# A minibinder against the antirestriction protein ArdA

Target, ArdA: MVKVYLTNLAQYNAGRLVGKWLDLPLDEKELKQTFREVLGSDEEFFITDWESPFRIEEYDNVWELNRFAEQLEALDEHDQERVIYLIESVGYKREEALERYEDVIFYKDMTIEDVAEELVEEGCFGNIADNIKCYLDYERIARDLSIDGYSYEQGKGTFFSCV

Starting binder: GLSPEERDRAIKANAEHQFESLEIIAEMIERGAPYEIIERFLMIVRFQARRRLRRYGGELSEETIRLLERLLERVEELRERLERRR

Structure prediction before any mutation:
Amino acid sequence: MVKVYLTNLAQYNAGRLVGKWLDLPLDEKELKQTFREVLGSDEEFFITDWESPFRIEEYDNVWELNRFAEQLEALDEHDQERVIYLIESVGYKREEALERYEDVIFYKDMTIEDVAEELVEEGCFGNIADNIKCYLDYERIARDLSIDGYSYEQGKGTFFSCV
Amino acid sequence: GLSPEERDRAIKANAEHQFESLEIIAEMIERGAPYEIIERFLMIVRFQARRRLRRYGGELSEETIRLLERLLERVEELRERLERRR
């Protein structure tokens, strides 16, 4: 869910604040109506406030942002987090993140140490006898994973880009 | 041309609208809206109020002059609030 305060730029420059909160995505008819209400006969807009899981800039094109919000909403929550991670933590542009999110592995609700345990169980470090696994230093394995690009985000889980 | 009476009504109406805008600005400050956007708006309002007092103060009603002065006071109050947030 993305919220932006659509603001009439001409009125702002004239010392009057004319704007409206939008909950994106909106259908095009509703968005067009809102633009008409905020802009009247003026043509220029910008964004003066926002609430968003990804970065917003004051001169972002709200129509483009609405299309991105639609595309993001069409993904399940797991894939949404992969897209947001690329934008916020890696620095991708929104369009790039939509193209590349499949390169991201997202371990929901898992610390890097939890991921280390899972990778050992999956055989990623070779075959390890069950009776030996209890001696593994999972904290140290997690530190090595962090060095190799695994990144924990509080309240979400662990991300890794498979490039 | 506007007559002095027409100019006074226009300036008063605009100042009232600017007060409404400043209450929205106060809410934006509380919510953490971007410093630069708010600061620029406050400067625009201050500039306009000062200019109107300087240019037209001799012909404005006492009510309109008082309103512009209150607007300037509100701008300064909000600027201080914004700076404390920073």
């Amino acid at each position: 869910m993305v919220k932006v305060y659509l603001t009439n730029l001409a009125q702002y420059n004239a010392g009057r604040l004319v704007g409206k909160w939008l909950d994106l995505p909106l259908d095009e008819k509703e968005l067009k109506q809102t633009f008409r209400e905020v802009l009247g006969s003026d043509e220029e807009f910008f964004i003066t406030d926002w609430e968003s899981p990804f970065r917003i800039e004051e001169y972002d094109n709200v129509w483009e942002l609405n299309r991105f919000a639609e595309q993001l909403e069409a993904l399940d929550e797991h894939d949404q987090e992969r897209v947001i991670y690329l934008i916020e933590s890696v620095g991708y542009k929104r369009e790039e993140a939509l193209e590349r999110y499949e390169d991201v592995i997202f371990y929901k609700d898992m610390t890097i140490e939890d991921v280390a345990e899972e990778l050992v169980e999956e055989g990623c470090f070779g075959n390890i006898a069950d009776n030996i696994k209890c001696y593994l230093d999972y904290e140290r394995i997690a530190r090595d994973l962090s060095i190799d690009g695994y990144s924990y985000e509080q309240g979400k889980g662990t991300f890794f880009s498979c490039v | 041309g506007l007559s002095p009476e027409e100019r006074d009504r226009a300036i008063k109406a605009n100042a009232e609208h600017q007060f409404e805008s400043l209450e929205i600005i106060a809410e934006m400050i509380e919510r953490g809206a971007p410093y630069e956007i708010i600061e620029r708006f406050l400067m625009i309002v201050r500039f306009q109020a000062r200019r109107r007092l300087r240019r037209y103060g001799g012909e404005l009603s006492e009510e309109t002059i008082r309103l512009l002065e209150r607007l300037l006071e509100r701008v300064e109050e909000l600027r201080e609030r914004l700076e404390r947030r920073r």

The structures and binding effects described here all came from computational prediction, and none was measured.

## Helix 2 and the target's N13 and A14

The first design made the edit I44Y in the starting binder, which served as the template until a design improved on it. I44, on the binder's second helix, had rested against the target's N13. The edit was predicted to make binding far weaker. The variant could not be placed reliably on the target, so its contacts were unknown, but a long aromatic side chain may have been too large for the space that isoleucine filled.

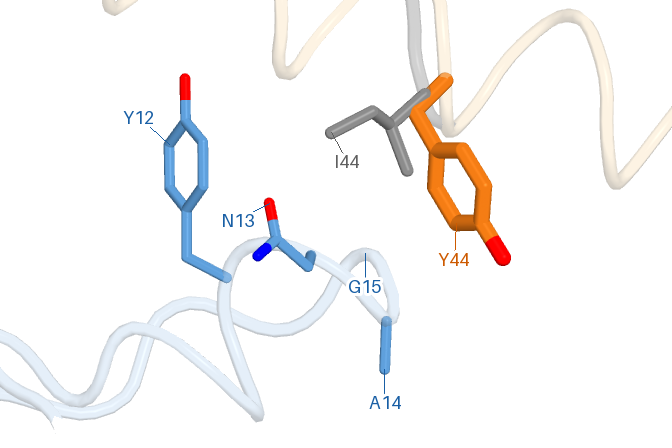
I44Y, with the old side chain in gray, the new one in orange, and target residues Y12, N13, A14 and G15 in blue. Only one of the repeated predictions is pictured each time, with dashes for its possible hydrogen bonds; the description keeps to bonds found in a majority of the models.

I44H+Q48K changed the same isoleucine along with Q48, one turn further on, which had hydrogen-bonded to the backbone of target A14. With this pair engineered in, the target was expected to find the binder a much looser partner. Again no dependable complex emerged. Histidine put a polar ring in place of an aliphatic group, and lysine may have been a poor substitute for glutamine's neutral amide, but the two effects could not be separated.

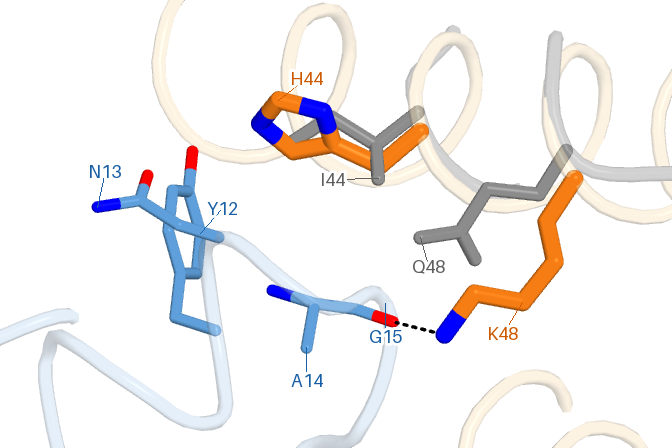
I44H+Q48K beside target residues Y12, N13, A14 and G15.

## Both helices around the target's Y12, R16 and L17

S21Y+I44V shortened the side chain on target N13 and enlarged S21, a helix 1 residue that had lain against target L17 and hydrogen-bonded to its backbone. The predicted outcome for engagement of the target was a large loss. Y21 touched target R16 and L17 without the hydrogen bond, and V44 only grazed the target. The binder's H17, I25 and A33 also lost their respective contacts with target R16, L17 and D49. A bulky ring at a point of close approach may have shifted helix 1, although the valine could have contributed too.

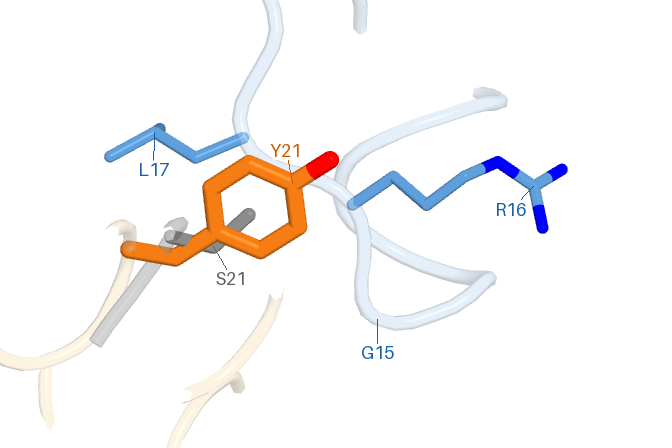
S21Y beside target residues G15, R16 and L17.

H17A+I37S trimmed a side chain on each helix. H17 had leaned on target R16, while I37 had sat among target Y12, T48 and E58, with its own backbone hydrogen-bonded to Y12. Computed affinity fell far below that of the template. A17 scarcely reached R16, S37 kept only the backbone hydrogen bond, and the binder's M28 moved from target T48 to Y5 and L17. Lost packing was the likely cause, though the share due to each edit was unknown.

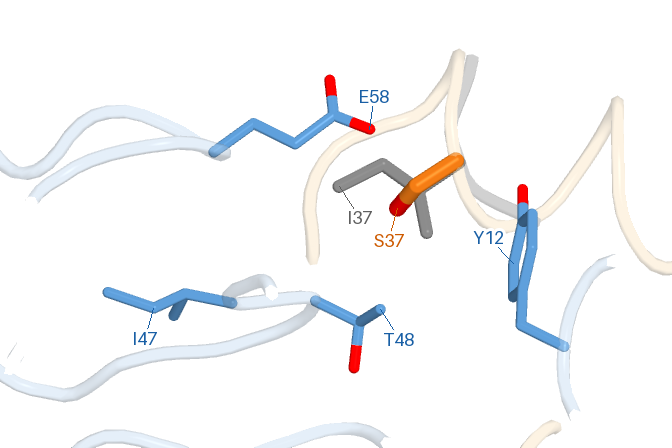
I37S among target residues Y12, I47, T48 and E58.

## Helix 1 over the target's L17 and T48

M28Y replaced the methionine that had touched T48, on one of the target's strands. In the model, it greatly weakened binding. Yet Y28 reached target Y5, L17, T48 and D49 and formed a hydrogen bond to T48, while the binder's I37 lost its packing against target Y12. The contacts did not readily explain so large a loss. One possibility was that burying the hydroxyl cost more in lost hydration than its hydrogen bond repaid.

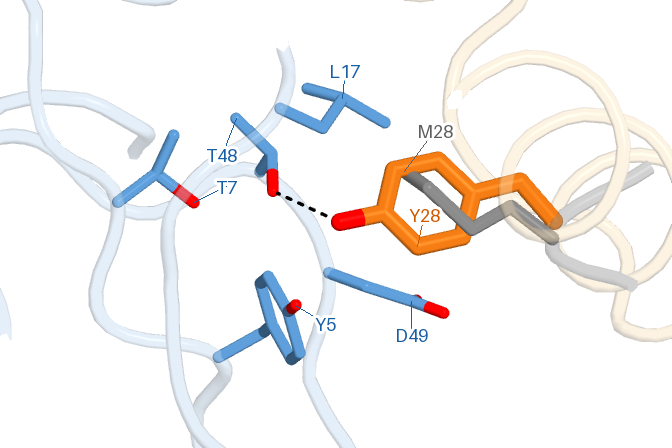
M28Y among target residues Y5, T7, L17, T48 and D49.

I25M altered another of the binder residues lying against target L17. Carrying it, the binder was predicted to bind about as well as the template, and the edit was not kept. M25 still touched L17, and the binder's M28 exchanged target T48 for Y5. A flexible hydrophobic side chain apparently served here much as the branched one had.

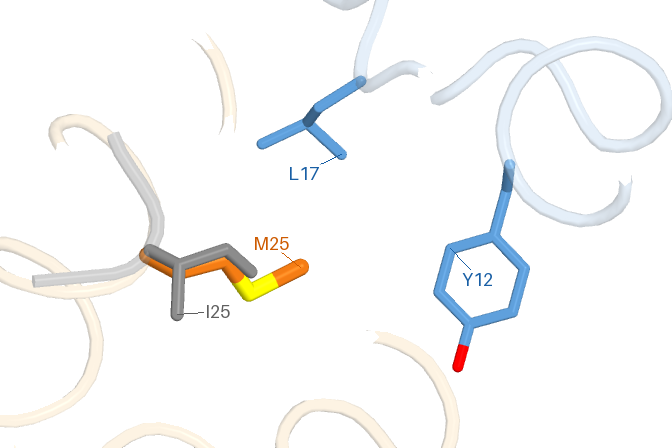
I25M beside target residues Y12 and L17.

## Helix 2 along the target's Y12, N13 and E58

I44V, now made alone, removed a single methylene from the residue resting on target N13. It was predicted to make binding weaker. V44 only brushed the target from Y12 to G15, and the binder's I37 no longer packed against Y12, so valine seemed too short to fill the site. The loss was smaller than with S21Y+I44V, which suggested that S21Y had added a penalty of its own.

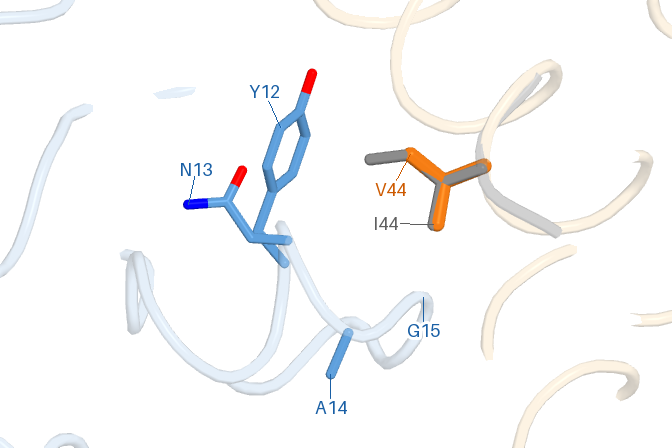
I44V beside target residues Y12, N13, A14 and G15.

R40Y replaced an arginine that had formed a hydrogen bond with target Y12 and a salt bridge with target E58. With tyrosine engineered in, the target was expected to find the binder a looser partner. Y40 lay against Y12 but made neither polar interaction. A new salt bridge between the binder's R31 and target E51 apparently did not make up for them, and the starting binder remained the template.

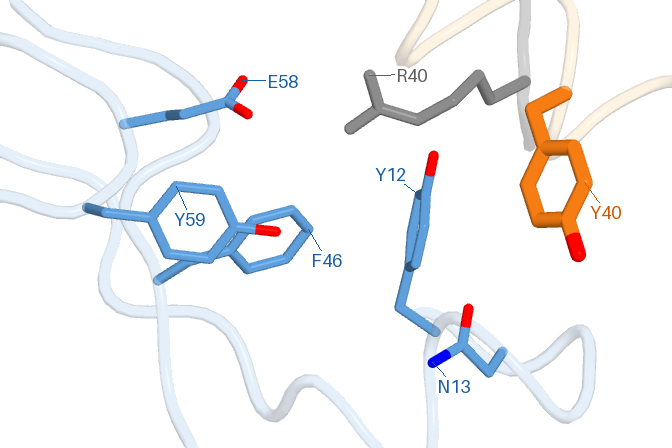
R40Y among target residues Y12, N13, F46, E58 and Y59.

## The target's N13 to V18 stretch and neighboring strands

H17F+M28F placed phenylalanines at two helix 1 positions, where histidine had touched target R16 and methionine target T48. The predicted outcome for engagement of the target was an improvement, and this design became the template. F17 covered both R16 and V18 of the target, F28 settled among target Y5, L17, W21 and D49, and the binder's N14 gained a hydrogen bond to R16. The rings probably buried more nonpolar surface without bringing in polar groups that needed partners. Neither edit was tried alone, so the gain belonged to the pair.

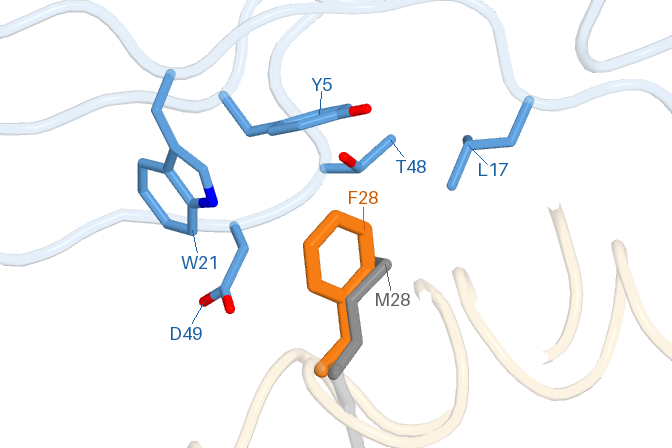
M28F among target residues Y5, L17, W21, T48 and D49.

On the new template, I44E put a negative charge where isoleucine had met target N13. The variant's computed affinity dropped sharply relative to the template, and no trustworthy bound arrangement was found. A carboxylate is costly to strip of water, which may have made it unsuitable here. Taken with tyrosine, histidine and valine, it pointed to a site that favored both the size and the nonpolar character of isoleucine.

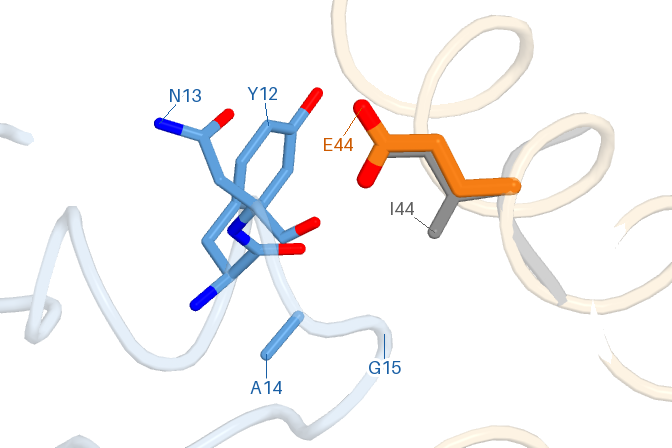
I44E, laid onto the template's pose, beside target residues Y12, N13, A14 and G15.

N14F exchanged the asparagine newly hydrogen-bonded to target R16 for another phenylalanine. The edit severely weakened predicted binding, and the binder's position on the target became uncertain. Phenylalanine could not have kept the hydrogen bond, but the starting binder had docked without that bond, so the ring's bulk or hydrophobicity may also have mattered.

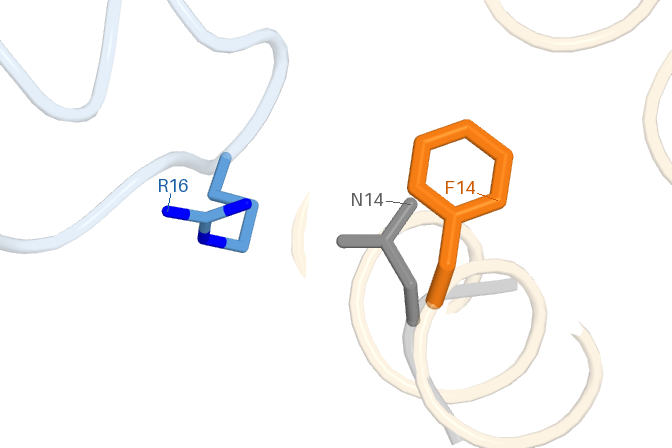
N14F, laid onto the template's pose, beside target residue R16.

## Binder positions 40, 28 and 48

R40Y was next made on the template containing F17 and F28, where the arginine still linked target Y12 and E58. Carrying it, the design was predicted to be a weaker binder than the template. Y40 touched target Y12 and N13 and hydrogen-bonded to N13, and the binder's I24, F28 and R31 gained packing contacts. However, the salt bridge was gone, as were the bond from binder N14 to target R16 and the contact of binder V45 with target G15. A loss on both templates suggested that arginine's polar interactions were worth more than the ring's packing.

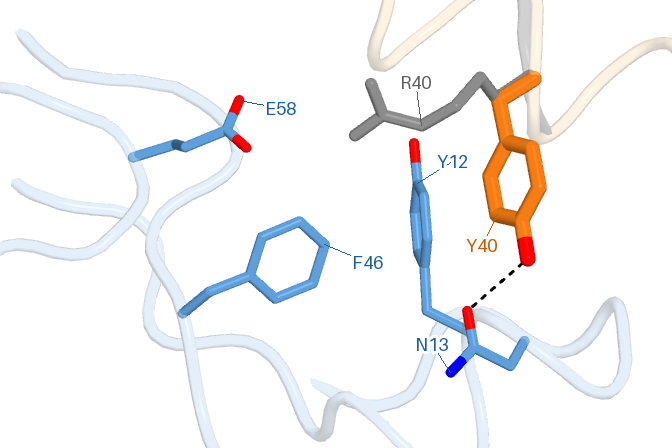
R40Y among target residues Y12, N13, F46 and E58.

F28Y added a hydroxyl to the ring seated among target Y5, L17, W21 and D49. This made modelled binding far weaker. Y28 kept Y5, L17 and D49, touched T48 and hydrogen-bonded to it, but lost W21. Since the two side chains differed only by the hydroxyl, the result supported the reading of M28Y: a polar tip seemed costly in this pocket, whether through its burial or by drawing the ring away from the tryptophan.

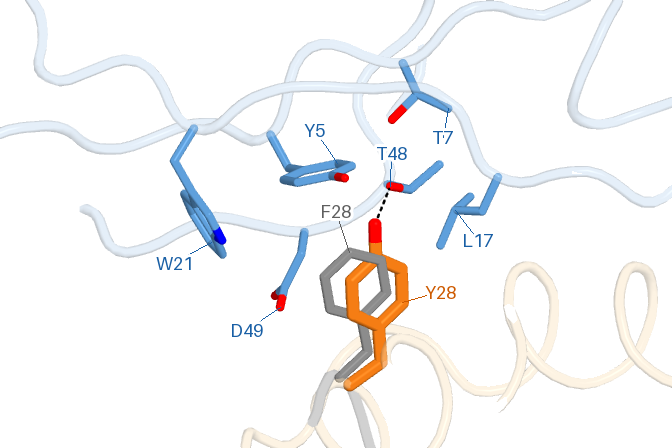
F28Y among target residues Y5, T7, L17, W21, T48 and D49.

R40F substituted a wholly nonpolar ring for the arginine bonded to target Y12 and E58. Once it was built in, the target was predicted to find the binder a far looser partner. F40 touched only target N13. Binder F28 and I37 picked up target T48 and F46, respectively, but binder N14 and V45 again lost their contacts. Phenylalanine offered neither a charge nor a hydrogen-bonding group, which may have been why it fared even worse than tyrosine.

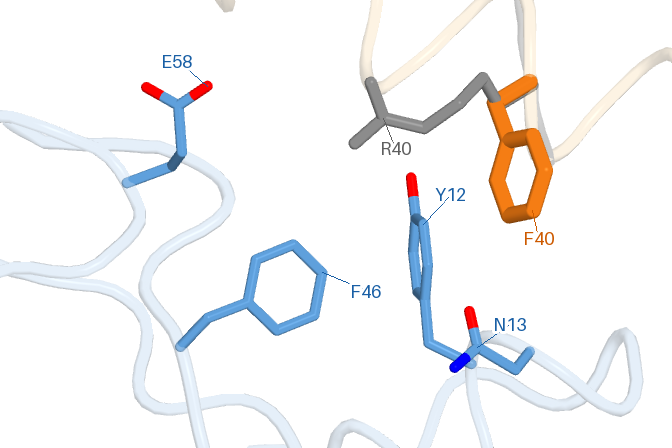
R40F among target residues Y12, N13, F46 and E58.

F28H+Q48W altered both the ring lying among target Y5, L17, W21 and D49 and the glutamine bonded to the backbone of target A14. The computed outcome for engagement was a heavy loss, with no reliable complex to inspect. Histidine may have been too polar for the pocket, or tryptophan too bulky for a place beside the target's backbone, but neither could be singled out.

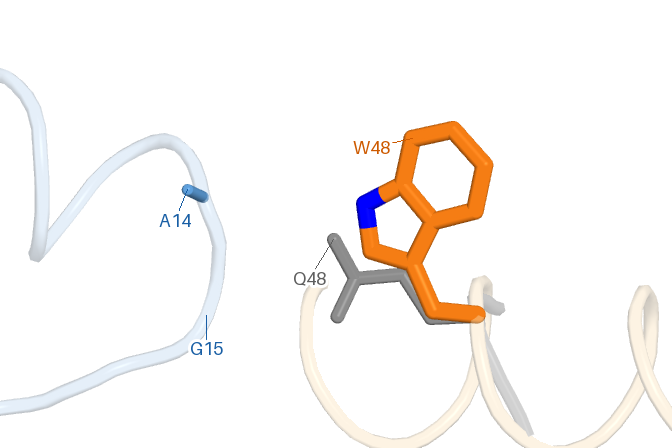
Q48W, laid onto the template's pose, beside target residues A14 and G15.

## The binder's loop and the target's T48 to W50

A33V+E36Y enlarged a loop alanine that had touched target D49 and replaced a helix 2 glutamate that had no consistent contact with the target. Predicted affinity decreased greatly relative to the template. Y36 lay against target E58 and hydrogen-bonded to it, whereas V33 hardly met target D49 and W50. The branched valine may have strained the loop, though a penalty from Y36 could not be excluded.

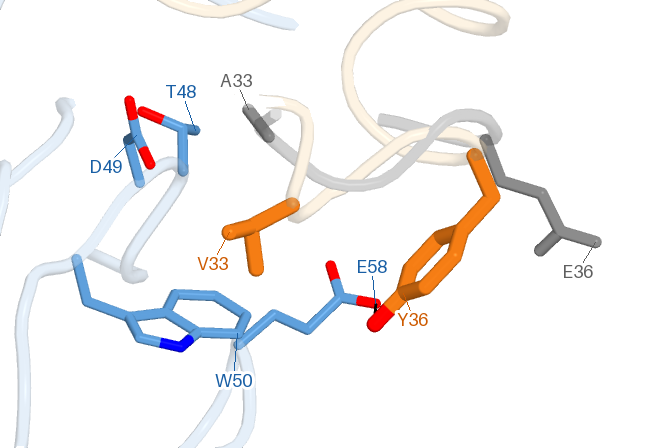
A33V+E36Y beside target residues T48, D49, W50 and E58.

A33G removed the methyl group from that same alanine against target D49. It improved predicted binding, and the design became the template. G33 itself made only glancing contact with D49, but the neighboring P34 now rested on target T48 and D49, and the binder's F28 also reached T48. Glycine's small size and backbone freedom probably let the loop settle closer to the target's strand.

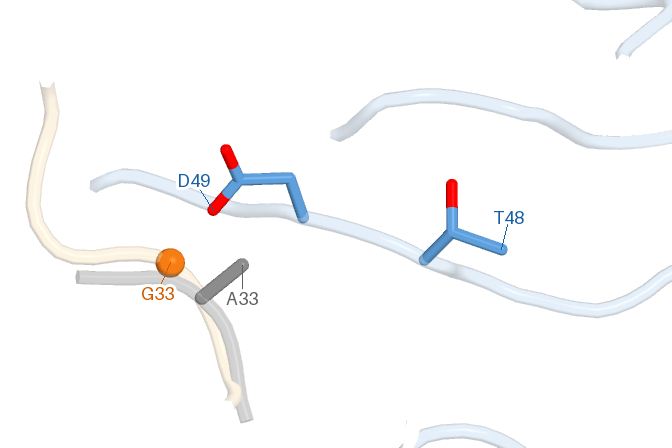
A33G beside target residues T48 and D49.

## The interface as a whole

The best design carried H17F+M28F+A33G. Its interface was modelled with confidence, and it was predicted to bind far better than the starting binder.

Final binder: GLSPEERDRAIKANAEFQFESLEIIAEFIERGGPYEIIERFLMIVRFQARRRLRRYGGELSEETIRLLERLLERVEELRERLERRR

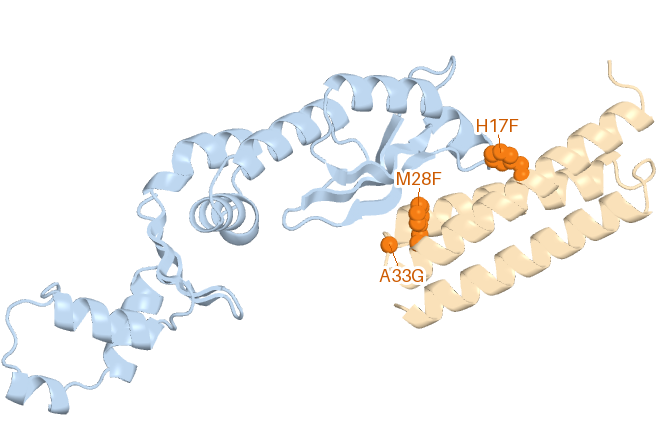
The final complex, with the target in pale blue, the binder in pale orange, and the side chains that differ from the start as orange spheres.

The predictions favored a binder that surrounded the target's Y12 to V18 stretch with nonpolar side chains: F17 on R16 and V18, I24 and I25 on L17, I37 and F41 around Y12, I44 on N13, and V45 on G15. Binder position 25 tolerated methionine, whereas position 44 did best with isoleucine. Toward the target's strands, they favored phenylalanine at 28, as introduced together with F17, and glycine at 33 ahead of P34. Polar contacts framed this core. The binder's Q18, S21 and Q48 hydrogen-bonded to the target's backbone and its N14 to target R16, while its R31 paired with target D49 and E51 and its R40 with target E58.

The predictions disfavored tyrosine at binder position 28, aromatic rings in place of R40, phenylalanine at 14, and shorter, aromatic or acidic residues at 44. Less certainly, because the edits came in pairs, they also argued against bulk at 21 or 33, trimming 17 and 37, and replacing Q48. Added contacts alone were a poor guide, and the favored designs extended nonpolar packing while keeping the existing hydrogen bonds and salt bridges.